# Reshaping an antibody interface on a chemokine domain

The target is a chemokine interleukin-8-like domain-containing protein from Sauria: MDGKSVAVALFLYLVLMVGSEGKALVKTEGKGFQCLCITTHSKFIPPKAIQNVKLSQRGPRCKNVEIIATLKGGRQVCLEPTAPWVRLTVKAILAR

The starting binder is an antibody Fv: VH: QVQLQQSRAELARPGASVKMSCKASGYSLTDYITQWVKQRPGQALEWIGYIDLEFDMKKNNQKFKDKATLTADKSSSTAYMQLSSLTSDDSAVYYCARFGSDMEYWGQGTTLTVSS VL: DIVLTQSPAILSVTPGDSVSLSCRASQSVYLFLHWYQQRSHESPRLLITYAKILASGIPSRFSGNGSGTDFTLNINSVETEDFGMYFCQQILDETSTFGGGTKLEIK

The predicted pose of the binder on its target:
């Protein structure tokens, strides 16, 4: 195994171990999550292109807050809760 | 590293069409909205429209509905804007911009001159 | 379309002055408003996101306030590099719009 292959493998291992929630995810990866979202999107979507949002709180079946947007046309997208535009969009839609 | 390189200045006659390019590097064109903006000399920014390749969404300002056509080519990482039926009112600088984060990137602008 | 009205159209100041630029929307845009700077012969530069959040790399003398229909861009102690045009943009609607701009010029 050459030095570049070892460095890449070590980097990937360290990223998995050092991530803020990586150790928790590693310990729970063997358990079935019942979260609807596998990945989240941080890309901005104009709020008026979003038909509605559905919030799911942390609970026994999913340890994550989930924000699921339905776009015009019916497509559903999981939104990244930490993105500033997402938080503002949820607030704006709830105020309607 | 993130860069939007726009095509060179265009000189066109009334009634013609031009197609401008906006080549994105340092990111995937599908990961961000690309917007297009017009600015005539000494005047305000005018929003033309946007394209979102991930969700197959796009929208033009009604003013540009029949004037501007927005497209993109994922394989070349290039967004395009075609302007048709050119008049002297289309003489302006045109910008593309990566939109939707706290760090936007703008192209350098393409100057279009429409002269008889 | 949501109309953004910027005032004043021209603001003449001496370096070191503190200034406020206004942007008013024809209907509520909540916090979905950005501010841009454009120096002569340059592309626009993002200053403020979502009415109040300083964009990356922007000096802290810039700040934004407001929500709904009334928004203000503040520049504390104007520097010579700050002269140019300032635009607001609403990003609530799919059809985005810009304000008419405020020219900040040296007195």
């Amino acid at each position: 195994m050459d030095g570049k292959s070892v460095a890449v493998a070590l980097f990937l291992y360290l990223v998995l171990m050092v991530g803020s929630e990586g150790k928790a995810l590693v310990k729970t990866e063997g358990k079935g999550f019942q979260c609807l979202c596998i990945t989240t999107h941080s890309k901005f979507i104009p709020p008026k292109a979003i038909q509605n949002v559905k919030l799911s709180q942390r609970g026994p079946r999913c340890k994550n807050v989930e924000i699921i947007a339905t776009l015009k046309g019916g497509r559903q997208v999981c939104l990244e809760p930490t993105a500033p535009w997402v938080r503002l969009t949820v607030k704006a839609i709830l105020a309607r | 590293q993130v860069q939007l390189q726009q095509s060179r200045a265009e000189l066109a006659r009334p009634g013609a069409s031009v197609k401008m390019s906006c080549k994105a590097s340092g990111y995937s064109l599908t990961d961000y909205i690309t917007q297009w903006v017009k600015q005539r000399p000494g005047q305000a920014l005018e929003w033309i429209g946007y394209i979102d390749l991930e969700f197959d969404m796009k929208k033009n300002n009604q003013k540009f509905k029949d004037k501007a056509t927005l497209t993109a080519d994922k394989s070349s990482s290039t967004a395009y804007m075609q302007l048709s039926s050119l008049t002297s009112d289309d003489s302006a600088v045109y910008y593309c911009a990566r939109f939707g984060s706290d760090m936007e990137y703008w192209g350098q602008g393409t100057t279009l001159t429409v002269s008889s | 379309d949501i109309v953004l009205t910027q005032s004043p159209a021209i603001l003449s100041v001496t370096p070191g002055d503190s200034v406020s630029l206004s942007c008013r929307a024809s209907q509520s845009v909540y916090l979905f408003l950005h501010w841009y700077q454009q120096r002569s012969h340059e592309s626009p530069r993002l200053l403020i996101t979502y009415a109040k959040i300083l964009a990356s790399g922007i000096p802290s003398r810039f700040s934004g306030n407001g929500s709904g229909t009334d928004f203000t861009l503040n520049i504390n102690s104007v520097e010579t590099e700050d002269f140019g045009m300032y635009f607001c943009q609403q990003i609530l609607d799919e059809t985005s719009t810009f304000g008419g701009g405020t020219k900040l010029e040296i007195k």

Numbering runs sequentially along each chain. Antibody residues carry VH or VL, and the rest belong to the target. Every structure and binding outcome here is a computer prediction, with nothing measured.

The site centres on a loop from H41 to P46, beside a short helix from P47 to A49. Strand residues L71, R75 and V77 form one flank, and a helix bearing W85, L88, T89 and A92 forms the other. At the start, VH F55 lies against the strands, VL F32 and VL Y50 meet F44 and the flanking helix, and VH D52 and VH E54 pair with K43.

Each design makes a few swaps in the incumbent, the best design so far, and is compared with it.

## VH D52Y + VL L31G

This pair gives a better predicted binder and becomes the incumbent. In CDR-H2, VH 52 trades a salt bridge with K43 for a hydrogen bond to H41, which the longer tyrosine can reach. VH D31 and VH Y32 now lie against K43, and VH E54 pairs with R75. In CDR-L1, glycine gives up most of the contact with L88. Either swap could account for the gain.

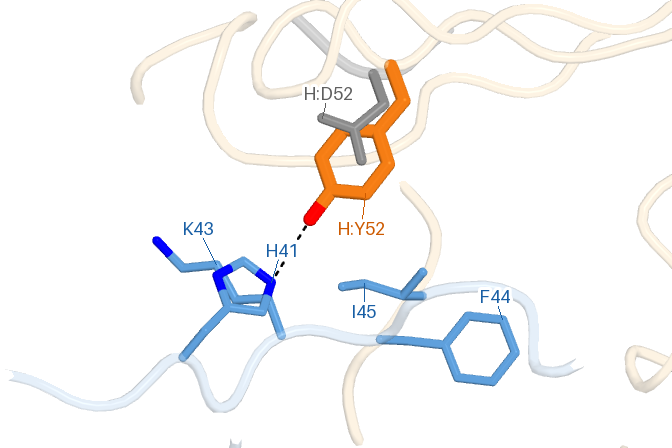
VH D52Y near H41, K43, F44 and I45, with the old side chain gray, the new one orange and target residues blue. Dashes in these pictures mark polar contacts in a single prediction; the text counts only contacts that most of the models share.

## VH Y32F + VH Y50T + VH F55L + VL Y50H

The result is a far poorer predicted binder, with no reliable pose. In the incumbent, VH F55 fills a patch made of H41, I45, L71, R75 and V77, while VL Y50 covers F44, W85 and L88. Smaller replacements may leave both surfaces underfilled, though we have no new contacts to check.

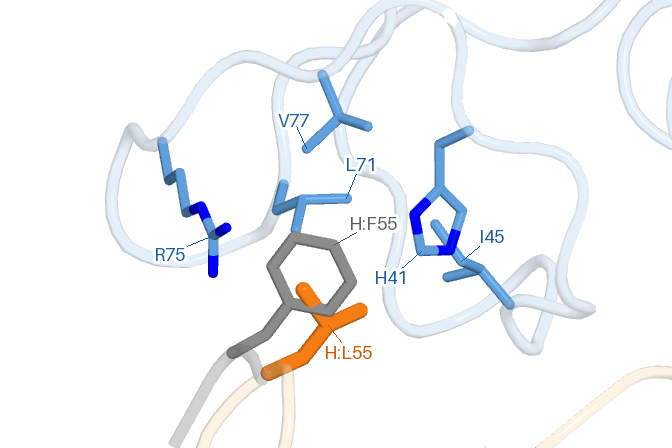
VH F55L among H41, I45, L71, R75 and V77.

## VH Y32I + VH F55A + VL Y30F + VL G31Y

Here too we get a far poorer predicted binder that the model cannot place with confidence. Alanine removes the ring from the strand patch, VH 32 loses its ring beside K43, and tyrosine adds bulk near L88. Any of these could contribute.

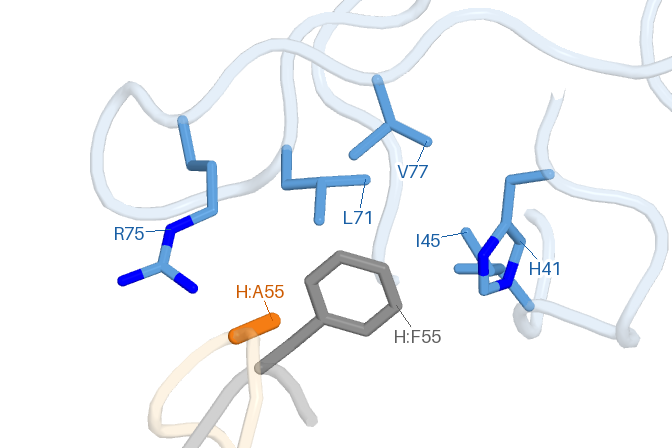
VH F55A with H41, I45, L71, R75 and V77.

## VH D31Q + VH M57L + VH F99Y + VL L92I

These swaps make a much poorer predicted binder. VH Q31 still touches K43 but has no charge for the salt bridge. In CDR-L3, isoleucine keeps P47 but loses K48, including a backbone-to-backbone hydrogen bond, perhaps because branching close to the main chain disturbs the loop. VH 57 and VH 99 keep their partners, A49 and F44.

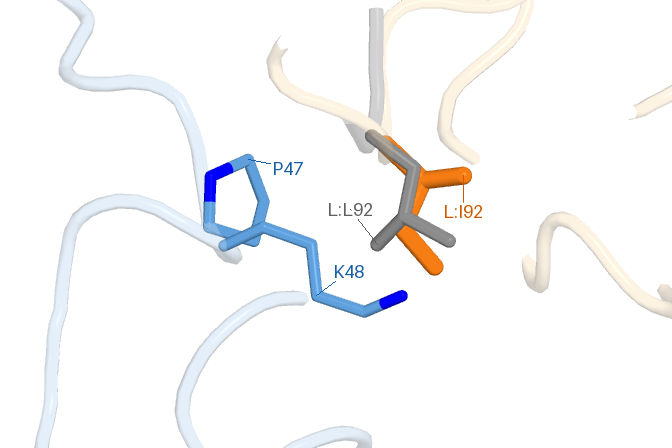
VL L92I beside P47 and K48.

## VH F99Y + VL F32Y + VL D93E

This design is a far poorer predicted binder. Yet VL Y32 adds hydrogen bonds to L88 and T89 while losing W85, VL E93 forms a salt bridge with K48, and VH Y99 stays on F44. The contacts do not explain the drop. One possibility is that burying hydroxyls near F44 costs more than the new bonds repay.

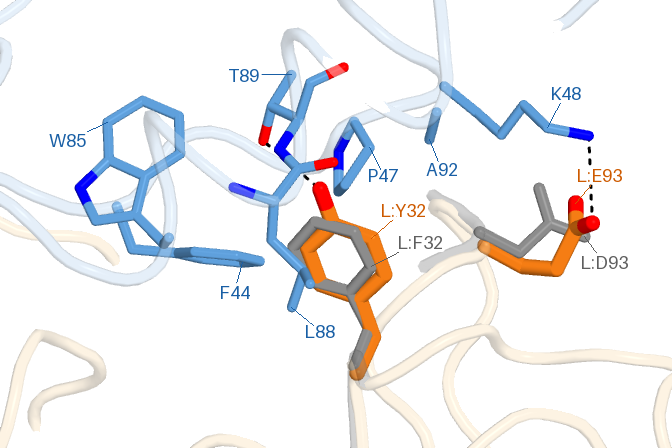
VL F32Y + VL D93E with F44, P47, K48, W85, L88, T89 and A92.

## VH Y50L + VL Y30F + VL F32W + VL D93E

A far poorer predicted binder emerges, without a dependable pose. VL F32 sits among F44, P47, W85, L88 and T89, where tryptophan may be too large. The other swaps cloud that inference, especially VL D93E, which the previous design shares.

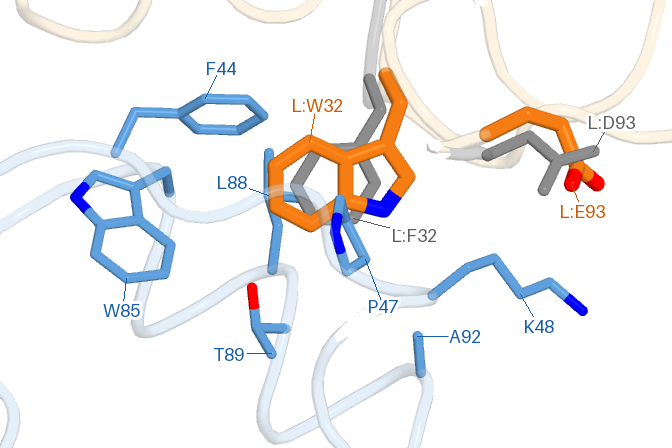
VL F32W + VL D93E amid F44, P47, K48, W85, L88, T89 and A92.

## VH T34L + VL K52T + VL L92Y

We get a better predicted binder, and all three swaps carry forward. VL Y92 lies against P47 and K48 and keeps the backbone hydrogen bond, just as leucine does. The other two positions make no lasting target contact. A flat ring may suit proline and the lysine stem, but the unchanged partners leave the gain unexplained.

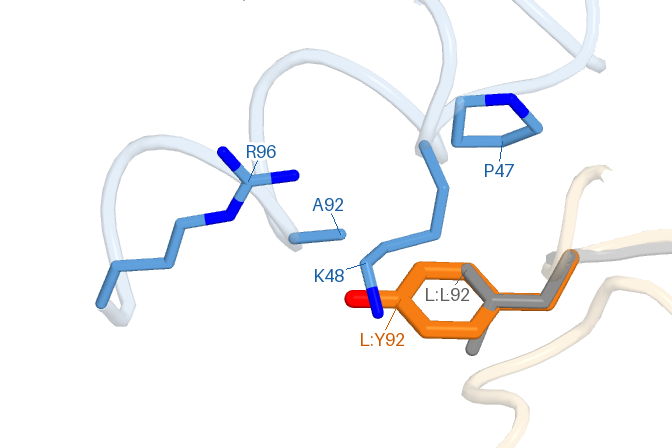
VL L92Y with P47, K48, A92 and R96.

## VH T30A + VH M103E + VH E104Q + VL I91V

The combination is a better predicted binder and takes over as incumbent. VL V91 keeps touching F44 with one carbon fewer, and none of the swapped VH residues steadily touches the target. Nearby, VH G100 in CDR-H3 gains a backbone hydrogen bond with F44, and VL Y50 reaches P84. VH M57 meets A49, while VH D31 leaves K43 and VH I33 leaves F44. The loops may be settling differently around F44.

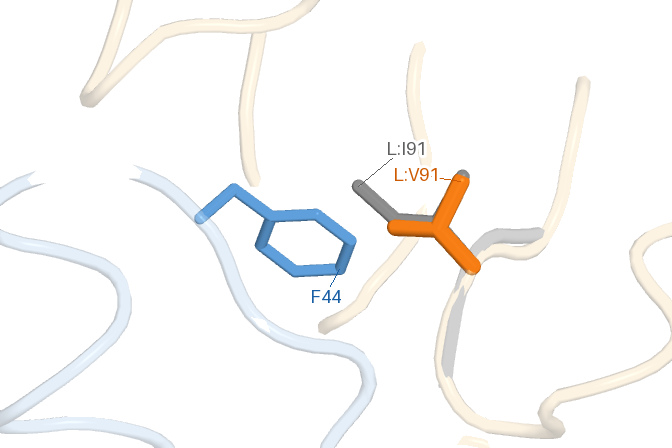
VL I91V next to F44.

## VH Y50R + VH F55G + VH G100T

This trio is a far poorer predicted binder. Glycine all but vacates the strand patch, arginine only grazes P46 where tyrosine rests on it, and threonine loses the backbone bond to F44. VH Y52 also loses both its hydrogen bonds, so the disruption spreads beyond the swaps.

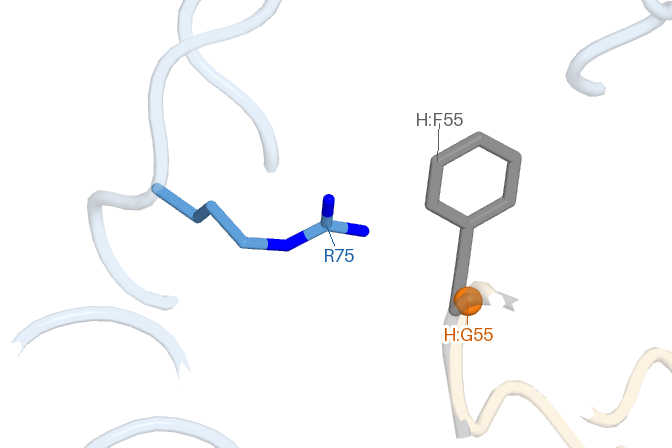
VH F55G near R75, with the old binder laid onto the new pose.

## VH Y52D + VH D102Y + VL Y30W + VL Y50F

Together these yield a poorer predicted binder. Aspartate regains K43 but surrenders the tyrosine's hydrogen bonds to H41 and the F44 backbone, along with its contact with I45. VL F50 loses P84, and VH G100 loses its bond to F44. New contacts from VH Y102 to P84 and from VL W30 to K91 and A95 apparently cannot compensate.

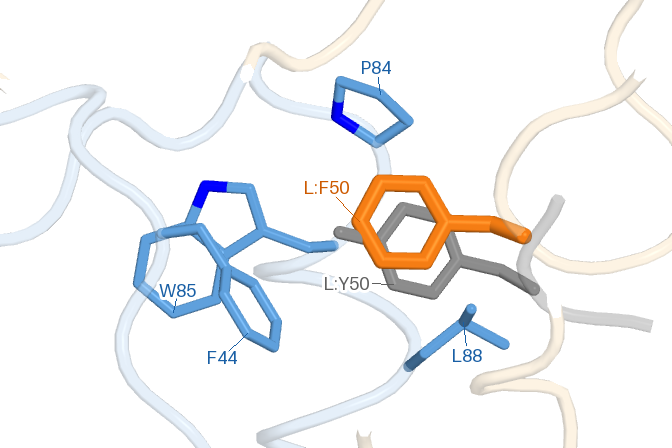
VL Y50F against F44, P84, W85 and L88.

## VH I33V + VL E94L

The pair makes a poorer predicted binder. In CDR-L3, leucine cannot replace glutamate's salt bridge with K72, and it shifts from A49 to K48. VL Y92 loses its backbone bond to K48, although VL D93 now pairs with that lysine. VH V33 keeps P46 and adds F44, which makes the VL swap the likelier cause.

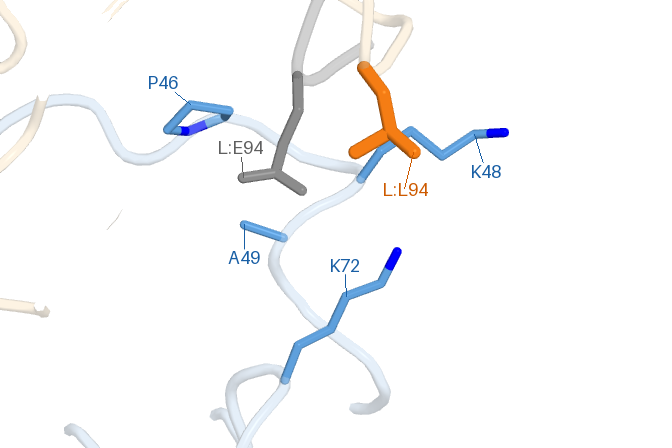
VL E94L with P46, K48, A49 and K72.

## VH F55S + VL Y92L

What comes back is a far poorer predicted binder. Small, polar serine merely brushes L71 and R75, and VH Y52 loses I45 and its bond to F44. VL L92 keeps the tyrosine's contacts and belongs to earlier incumbents, so the emptied strand patch is the main suspect.

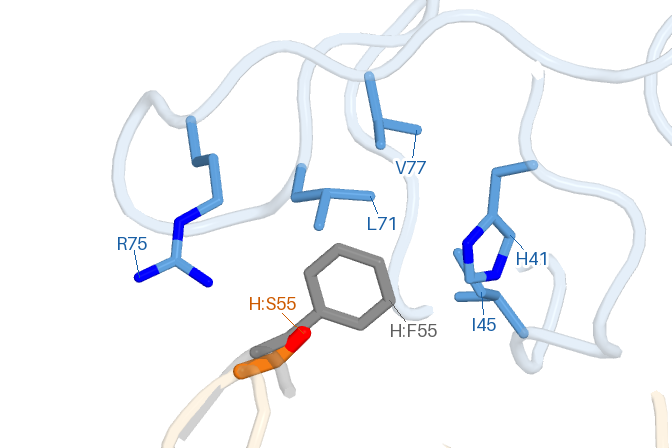
VH F55S facing H41, I45, L71, R75 and V77.

## VH Y32T + VH F99I + VH D102Y

This design is about as good a predicted binder as the incumbent, which stays. Threonine keeps the K43 contact, isoleucine sits more closely on F44, and tyrosine settles on P84. VH E103 also pairs with K43. These positions seem to have some latitude, though gains and losses could be cancelling.

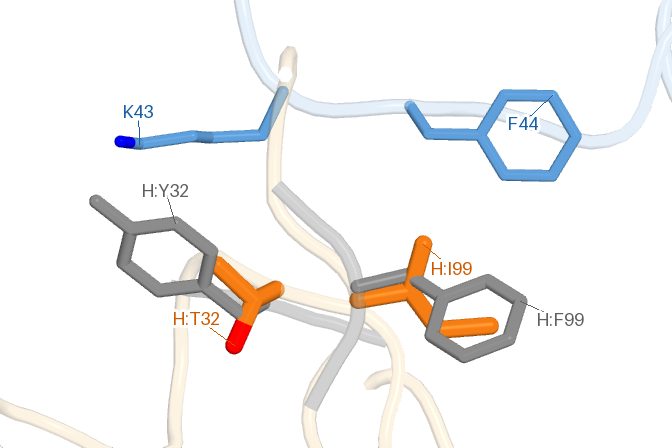
VH Y32T + VH F99I beside K43 and F44.

## VH F55Q + VH S101W + VH D102L + VL Y30M

The outcome is a much poorer predicted binder. Polar glutamine retains only L71 of the strand patch, and neighbouring VH Y52 and VH E54 lose hydrogen bonds to F44 and R75. VH W101 gains contact with T82, A83 and P84, and VL M30 adds K91, but extra surface there does not rescue the design.

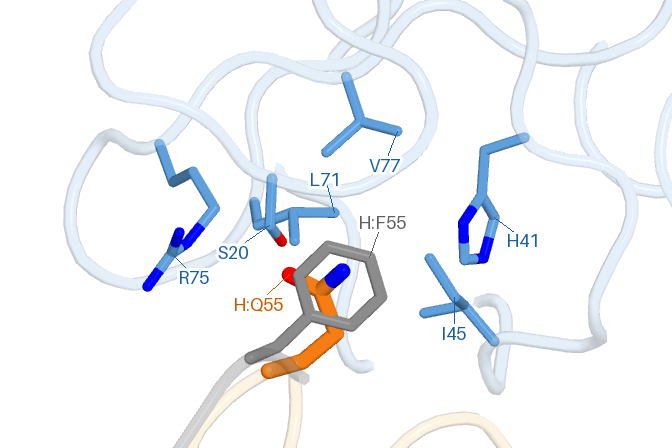
VH F55Q with S20, H41, I45, L71, R75 and V77.

## VH Y52L + VH F55W + VL Y92F + VL D93H

These four produce a far poorer predicted binder. Leucine at VH 52 has no hydroxyl to offer and holds no steady contact. Tryptophan covers most of the strand patch but misses I45. VL F92 preserves its contacts and VL H93 touches K48, so the trouble probably lies in CDR-H2.

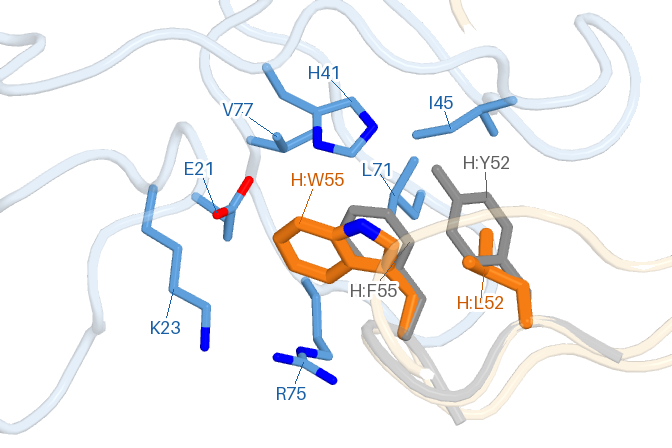
VH F55W + VH Y52L with E21, K23, H41, I45, L71, R75 and V77.

## VL Y30F + VL F32N + VL Y92T

This is a far poorer predicted binder, and its placement is uncertain. Asparagine puts a small polar group where phenylalanine bridges F44 and the helix. Threonine removes the ring beside P47 and, like isoleucine earlier, branches near the backbone. Both are plausible liabilities.

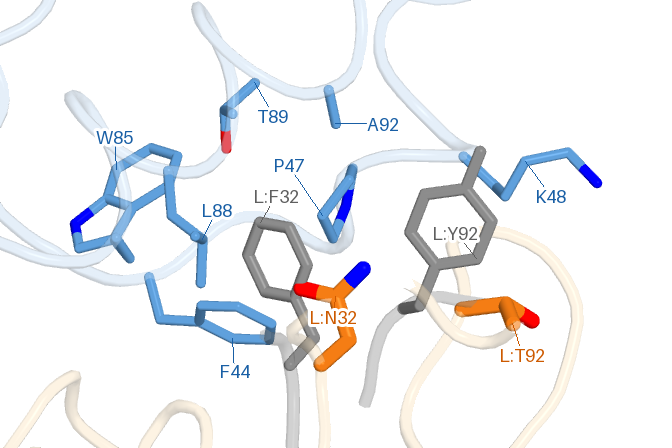
VL F32N + VL Y92T laid onto the earlier design's pose, with F44, P47, K48, W85, L88, T89 and A92.

## VH S101H + VL Y30D + VL V91A

No trustworthy pose appears for this far poorer predicted binder. Histidine may crowd the space where serine skims S42 to F44 and A83 to W85. Aspartate brings charge to nonpolar A92, and alanine offers F44 less surface. We cannot separate these effects.

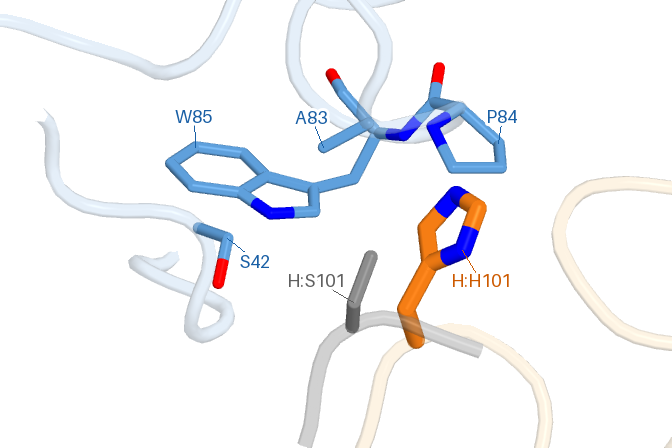
VH S101H laid onto the earlier design's pose, near S42, A83, P84 and W85.

## VH Y52D + VL Y30D

The two aspartates give a far poorer predicted binder. VH D52 again takes K43 at the expense of H41, F44 and I45, and the VH G100 backbone bond again disappears. VL D30 hardly reaches A92. The earlier design with VH Y52D and tryptophan at VL 30 falls less, which suggests, without isolating it, that A92 prefers a large nonpolar neighbour.

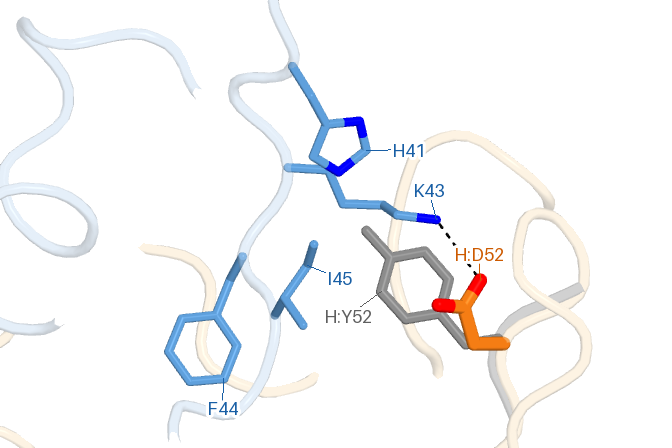
VH Y52D beside H41, K43, F44 and I45.

## What the target asks for

The best design overall carries VH T30A + T34L + D52Y + M103E + E104Q and VL L31G + K52T + I91V + L92Y. It is a far better predicted binder than the start, with a confidently modelled interface.

Its sequence is: VH: QVQLQQSRAELARPGASVKMSCKASGYSLADYILQWVKQRPGQALEWIGYIYLEFDMKKNNQKFKDKATLTADKSSSTAYMQLSSLTSDDSAVYYCARFGSDEQYWGQGTTLTVSS VL: DIVLTQSPAILSVTPGDSVSLSCRASQSVYGFLHWYQQRSHESPRLLITYATILASGIPSRFSGNGSGTDFTLNINSVETEDFGMYFCQQVYDETSTFGGGTKLEIK

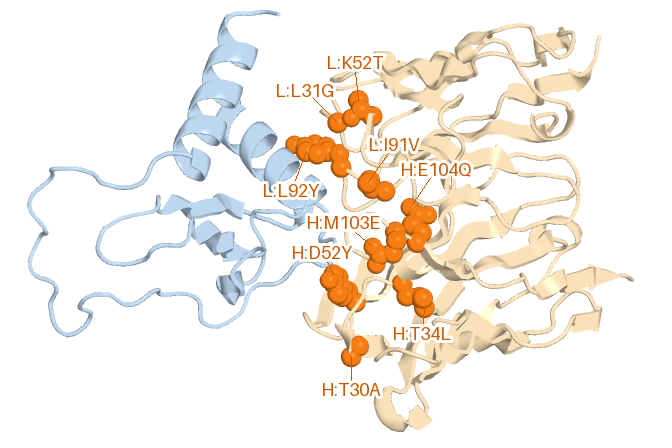
The final complex, target pale blue and binder pale orange, with side chains that differ from the start as orange spheres.

Because swaps always come in groups, the lessons for individual positions are inferences. The predictions favor aromatic side chains on both flanks: phenylalanine at VH 55 for I45 and the strand patch, phenylalanine at VL 32 and tyrosine at VL 50 for F44 and the helix, and a large residue at VL 30 over A92.

Between the flanks, they favor well-placed polar contacts. VH Y52 bonds to H41 and the F44 backbone, VH G100 pairs main chains with F44, and VL Y92 does the same with K48. VL E94 supplies an acid for K72, while small, nonpolar VL V91 fits against F44.

They discourage replacing either key phenylalanine, even with a larger ring, and putting a beta-branched residue at VL 92 or aspartate at VL 30. Above all, the models suggest keeping the close fit around F44 and I45, since extra salt bridges to K43 or K48 repeatedly come without any predicted gain.